A phenylalanine on a strand of MarR, the bacterial multiple antibiotic resistance protein, was the most distinctive residue of the site studied here, offering an aromatic surface beside two loops. The binder was a 113-residue nanobody (VHH). All structures and all changes in binding described below came from computation, not from measurement.

Target sequence: MKDLSKYVSVAHRRTQMFYTEHLEKLEITSGQFMYIVCICENAGQTQDELSQRLIIDKSTVAKVLSQLETKGFITKIINSNDRRAFNIFPTDKAMTIYPKILEIKDEWHHRLTENLSDIECDVFQKLMEKVMENSIKNCKKLV

Starting nanobody sequence: QVQLQESGGGLVQPGGSLRLSCAASGTTLSSRTLGWYRQAPGKERELVASISSNDEVGYAESVEGRFTISRDNVKNTLYLQMNSLKPEDTAMYYCRDWYTNSWGQGTQVTVSS

Residues were numbered sequentially along each chain, without an antibody numbering scheme. In the starting model, nanobody residues Thr33, Leu47, Ser50 and Trp98 gathered around target Phe89. CDR2 ran alongside the target loop containing Asn79, Ser80 and Asn81, while binder Glu64 and Arg96 formed salt bridges with target Arg83 and Asp92, respectively. Each step mutated the best design so far, termed the template, and was compared with it.

## Step 1: G58S

Where G58S was made, predicted affinity slipped. Gly58, in CDR2, had only grazed target Ile77, Ile78 and Ser80, and the serine variant could not be placed on the target with confidence. Glycine fits tight spaces and adopts backbone angles that other residues resist, so either property may have mattered. The template was kept.

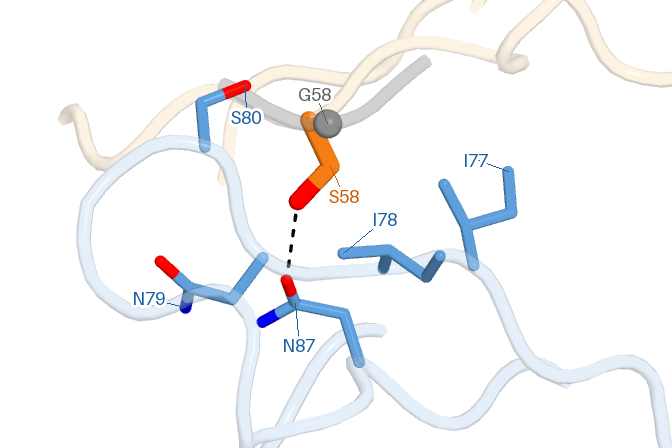
G58S near target Ile77, Ile78 and Ser80, with the old residue in gray, the new side chain in orange and target residues in blue. Only one of the repeated predictions is pictured each time, with dashes for its possible hydrogen bonds; the description keeps to bonds found in a majority of the models.

## Step 2: T33F+V57N

T33F+V57N yielded a far looser predicted binder, with no reliable pose. In CDR1, Thr33 had hydrogen-bonded to the backbone of target Ala43 and packed against Ala43 and Phe89. In CDR2, Val57 had paired backbone to backbone with target Ser80. A phenyl ring may have crowded the first site, but the two mutations could not be judged separately, and neither was retained.

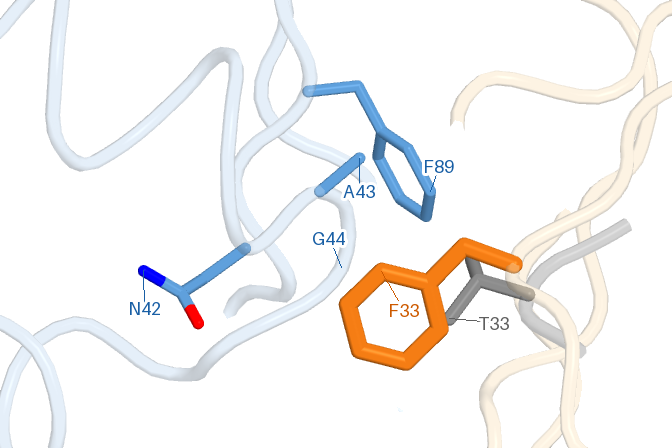
T33F beside target Ala43, Gly44 and Phe89.

## Step 3: S50L

In terms of predicted binding, S50L was a large step backward. Ser50 of CDR2 had rested against target Phe89, whereas the leucine variant gave no dependable model of the complex. Leucine often suits an aromatic neighbor, so the likelier problem was a lack of room. Serine stayed in the template.

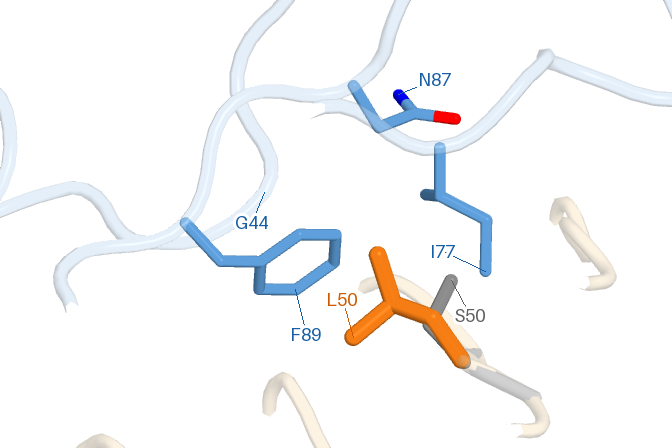
S50L, laid onto the earlier design's pose, near target Ile77, Asn87 and Phe89.

## Step 4: T33W

T33W made for a much worse binder in the prediction and was discarded. The small threonine had fitted against target Ala43 and Phe89, but with tryptophan the binding mode became uncertain. This single mutation suggested that position 33 could not house a bulky ring, which might also have accounted for step 2.

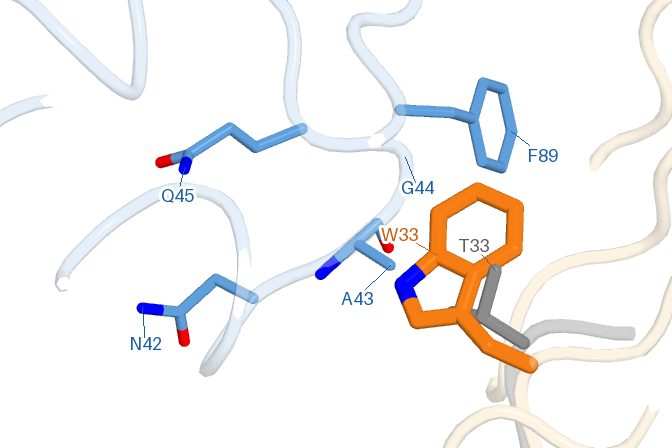
T33W among target Asn42, Ala43, Gly44 and Phe89.

## Step 5: G58T+Y59F

Incorporating G58T+Y59F sharply reduced predicted affinity. The pair put a branched side chain at binder position 58, close to target Ile77 and Ile78, and removed the hydroxyl from neighboring Tyr59, which had packed on target Ser80. No trustworthy pose emerged. Step 1 cast suspicion on the loss of glycine, although this variant did not isolate it. The template was unchanged.

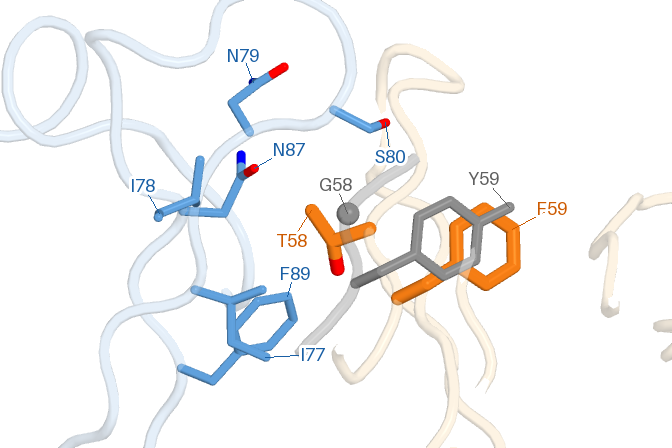
G58T+Y59F alongside target Ile77, Ile78 and Ser80.

## Step 6: Y59W+R96P

In mutant Y59W+R96P, computed binding was diminished, and the nanobody's placement was uncertain. Tryptophan enlarged the ring that had met target Ser80. Proline removed the CDR3 charge that had paired with target Asp92, and would also have constrained the backbone. Either mutation could have been responsible, and both were dropped.

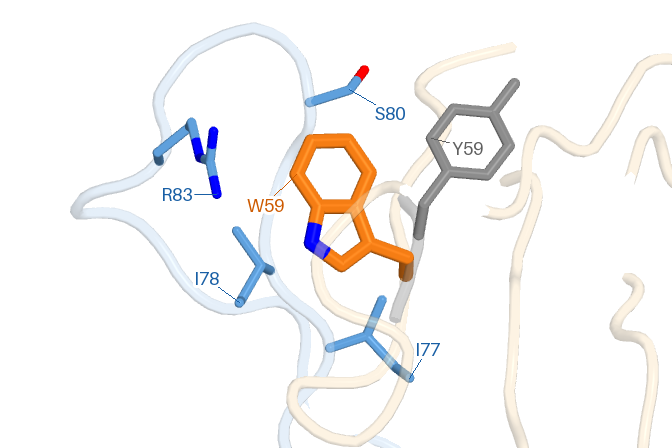
Y59W near target Ile78, Ser80 and Arg83.

## Step 7: S50I

With S50I, predicted affinity fell steeply. As with leucine, the serine's contact with target Phe89 gave way to a complex that could not be modelled confidently. Two differently branched side chains of equal size had now fared alike, pointing to volume as the probable limit. The mutation was not kept.

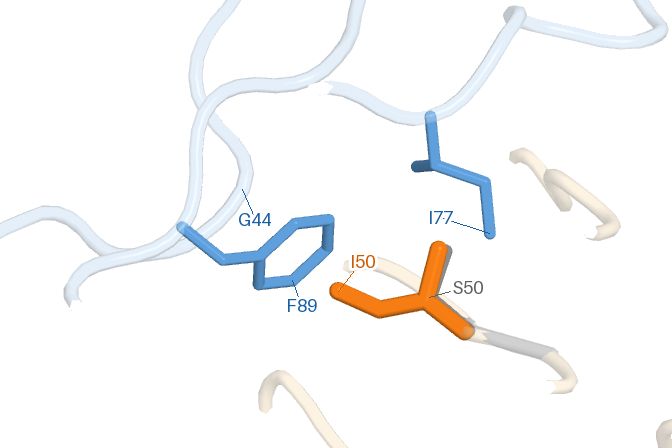
S50I, superimposed on the earlier design's pose, beside target Gly44, Ile77 and Phe89.

## Step 8: V57T

V57T yielded a binder predicted to be about equivalent to the template. Threonine, similar in shape to valine but polar, preserved the backbone pairing with target Ser80 and added further hydrogen bonding to that residue. Elsewhere, binder Thr33 lost its packing on target Phe89, and binder Glu56 lost its packing on target Asn81. These shifts may have cancelled out, and the template kept its valine.

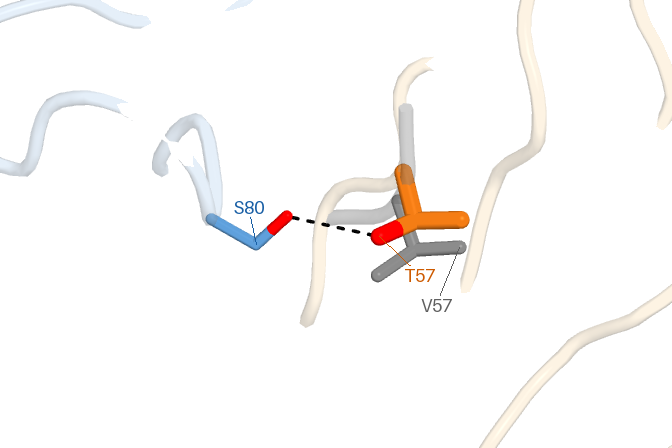
V57T next to target Ser80.

## Step 9: Y59R

For predicted binding, Y59R was a setback. A flexible, positively charged side chain replaced the ring that had lain against target Ser80, and no convincing pose was found. Loss of the aromatic ring or the added charge could have been the cause, but the contacts did not settle this. Tyr59 was retained.

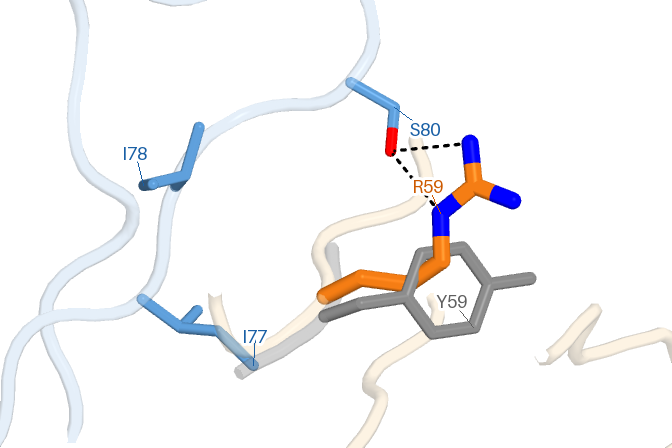
Y59R near target Ile77, Ile78 and Ser80.

## Step 10: S50T

Against the target, S50T made for a better predicted binder. Threonine packed on target Phe89 as serine had, and the backbone of binder Val57 gained a hydrogen bond to target Ser80. A single added methyl group plausibly filled a space too small for leucine or isoleucine while preserving the hydroxyl. This variant became the template.

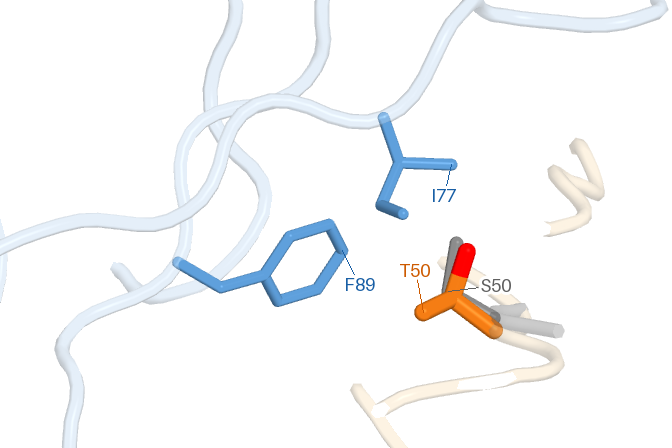
S50T beside target Ile77 and Phe89.

## Step 11: E56H+N101R

Incorporating E56H+N101R greatly lowered predicted affinity and left the pose in doubt. Glu56 of CDR2 had hydrogen-bonded to target Asn79 and packed on Asn81, while Asn101 of CDR3 had lain against target Met95. The pair removed a negative charge and added a positive one in separate parts of the interface, so the loss could not be assigned to either. Neither was carried forward.

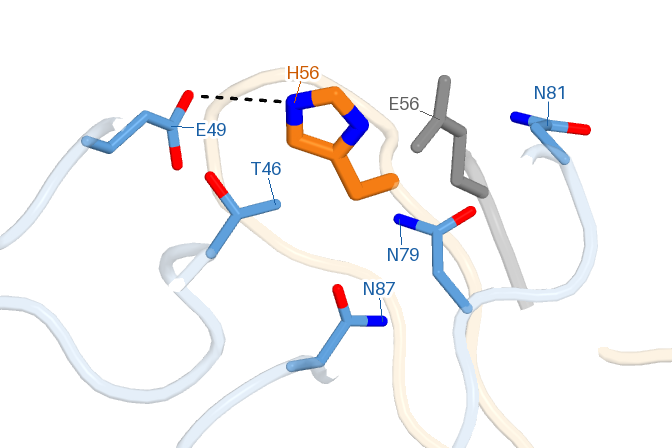
E56H near target Glu49, Asn79 and Asn81.

## Step 12: T33A+V57T

In mutant T33A+V57T, predicted binding was enhanced. Ala33 still packed on target Ala43 but gave up the threonine's hydrogen bond and its contact with Phe89. Thr57 made the same backbone hydrogen bonds to target Ser80 and Asn81 as the template's valine. The contacts therefore did not explain the gain. V57T had been neutral in step 8, hinting at a benefit from the smaller residue 33, but that test used an earlier template. Both mutations were adopted.

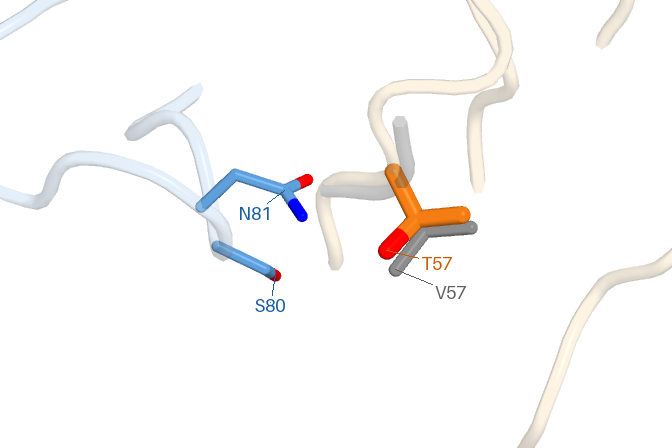
V57T alongside target Ser80 and Asn81.

## Step 13: S52T

Where S52T was made, predicted affinity climbed. Ser52 of CDR2 had scarcely reached target Gly44, whereas threonine packed on both Gly44 and Asn87. Because glycine has no side chain, it can leave a shallow recess, which the extra methyl group probably helped to fill. Thr52 joined the template.

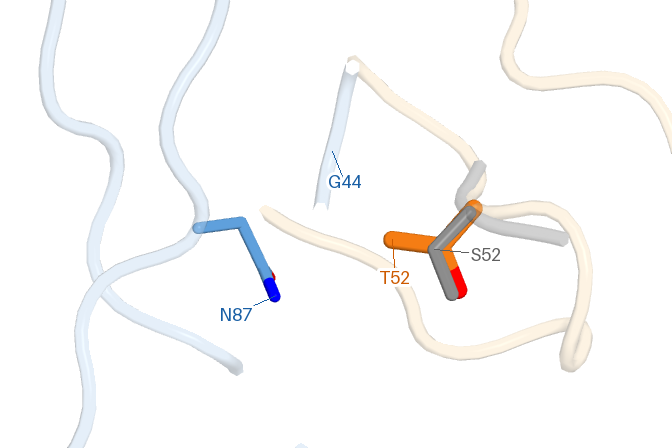
S52T beside target Gly44 and Asn87.

## Step 14: A33M

A33M produced a much looser predicted binder and was rejected. Alanine had sat against target Ala43, but the methionine variant had no well-defined pose. Even a flexible, unbranched side chain appeared too large here, in keeping with the aromatic residues tried earlier.

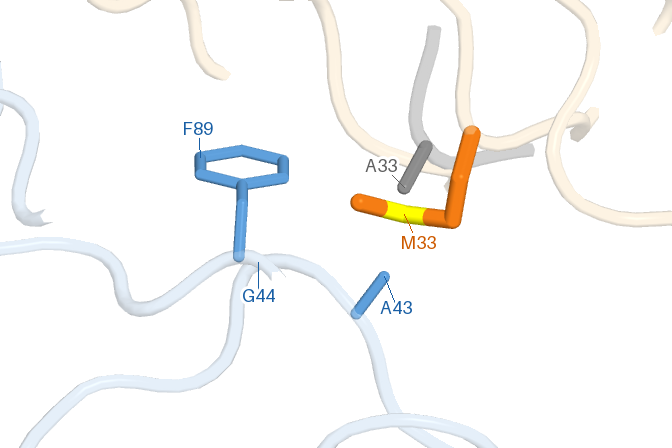
A33M near target Ala43, Gly44 and Phe89.

## Step 15: G58S

On the current template, G58S was a major loss in predicted binding. Gly58 again made only marginal contact with target Ile77, Ile78 and Ser80, and serine again left the complex unresolved. The same direction of change in two backgrounds suggested that glycine's size or flexibility mattered more than its sparse contacts implied. It remained in place.

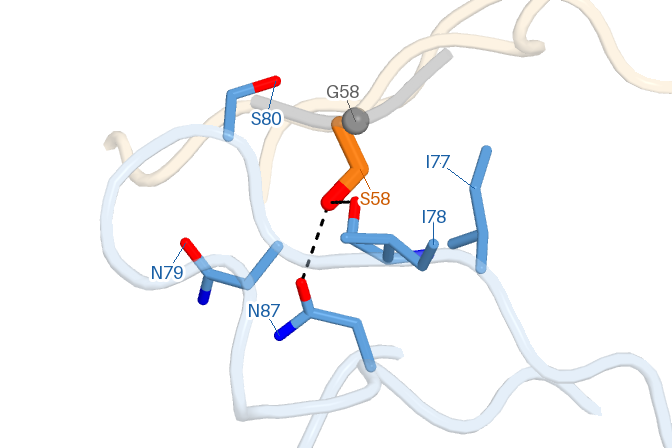
G58S near target Ile77, Ile78, Asn79 and Ser80.

## Step 16: Y59F

Y59F made for an essentially unchanged binder in the prediction. In this template Tyr59 only brushed target Ile77, Ile78 and Ser80, and phenylalanine did the same. The hydroxyl thus seemed dispensable, which pointed to G58T as the likelier cause of the loss in step 5, albeit on a different template. Tyrosine was kept.

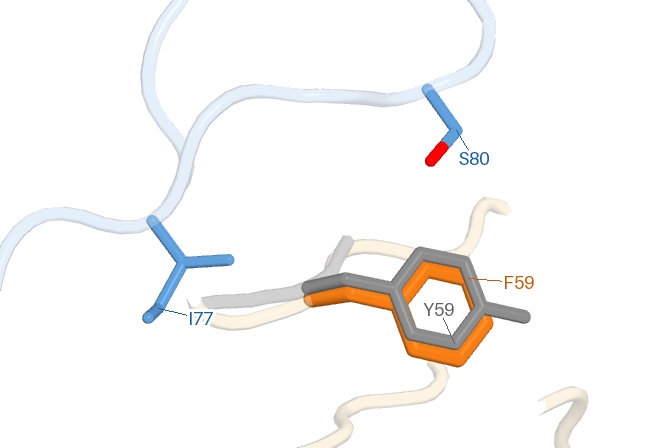
Y59F beside target Ile77 and Ser80.

## Step 17: T50M+E56H

Incorporating T50M+E56H cut predicted affinity severely. Met50 reached beyond target Phe89 to Ile77 and Asn87, and His56 reproduced the glutamate's hydrogen bond to Asn79 and its packing on Asn79 and Asn81. However, binder Ala33, Leu47 and Thr52 lost their packing on target Ala43, Thr75 and Gly44, respectively. The longer methionine may have wedged the surfaces apart, although an effect of the lost negative charge could not be excluded. Neither mutation was adopted.

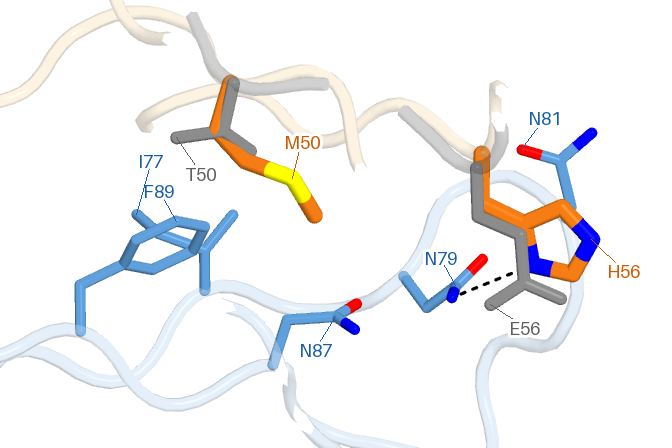
T50M+E56H among target Ile77, Asn79, Asn81, Asn87 and Phe89.

## The resulting design and the target's preferences

The best design was the one from step 13, carrying T33A+S50T+S52T+V57T. It was predicted to bind far better than the starting nanobody, with a confidently modelled interface.

Final nanobody sequence: QVQLQESGGGLVQPGGSLRLSCAASGTTLSSRALGWYRQAPGKERELVATITSNDETGYAESVEGRFTISRDNVKNTLYLQMNSLKPEDTAMYYCRDWYTNSWGQGTQVTVSS

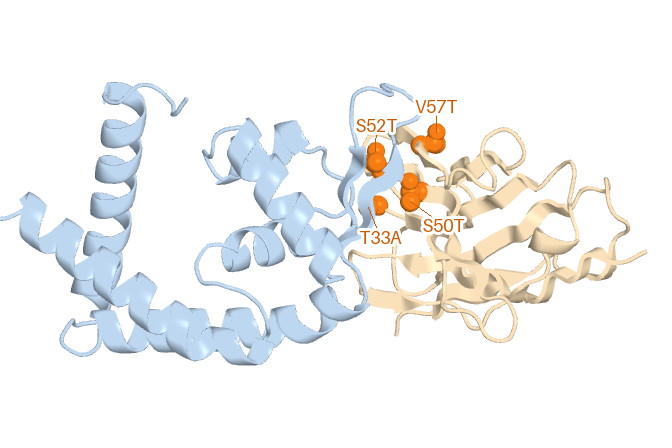
The final complex, with MarR in pale blue, the nanobody in pale orange and the side chains that differ from the start as orange spheres.

The predictions favored small, close-fitting side chains around target Phe89, Ala43 and Gly44: alanine at binder position 33 and threonine at 50 and 52. Larger hydrophobic residues flanked these, with binder Leu47 on target Thr75, Ile77 and Phe89, and binder Trp98 on Ala43, Phe89 and Pro90, to whose backbone it also hydrogen-bonded. Neither of those two was varied.

Along the target's Asn79 to Asn81 loop, the models favored backbone hydrogen bonding from binder position 57, where valine and threonine both served, followed by glycine at 58 and tyrosine or phenylalanine at 59. Binder Glu56 hydrogen-bonded to target Asn79, Asn101 packed on target Met95, and Glu64 and Arg96 kept their salt bridges to target Arg83 and Asp92. None of these four was mutated alone, so their individual importance remained uncertain.

The predictions disfavored bulky residues at 33 and 50, any side chain tried at 58, and arginine at 59. Both variants containing His56 also fared poorly, though each carried a second mutation. Overall, the modelled site rewarded adjustments about the size of a methyl group over large side chains.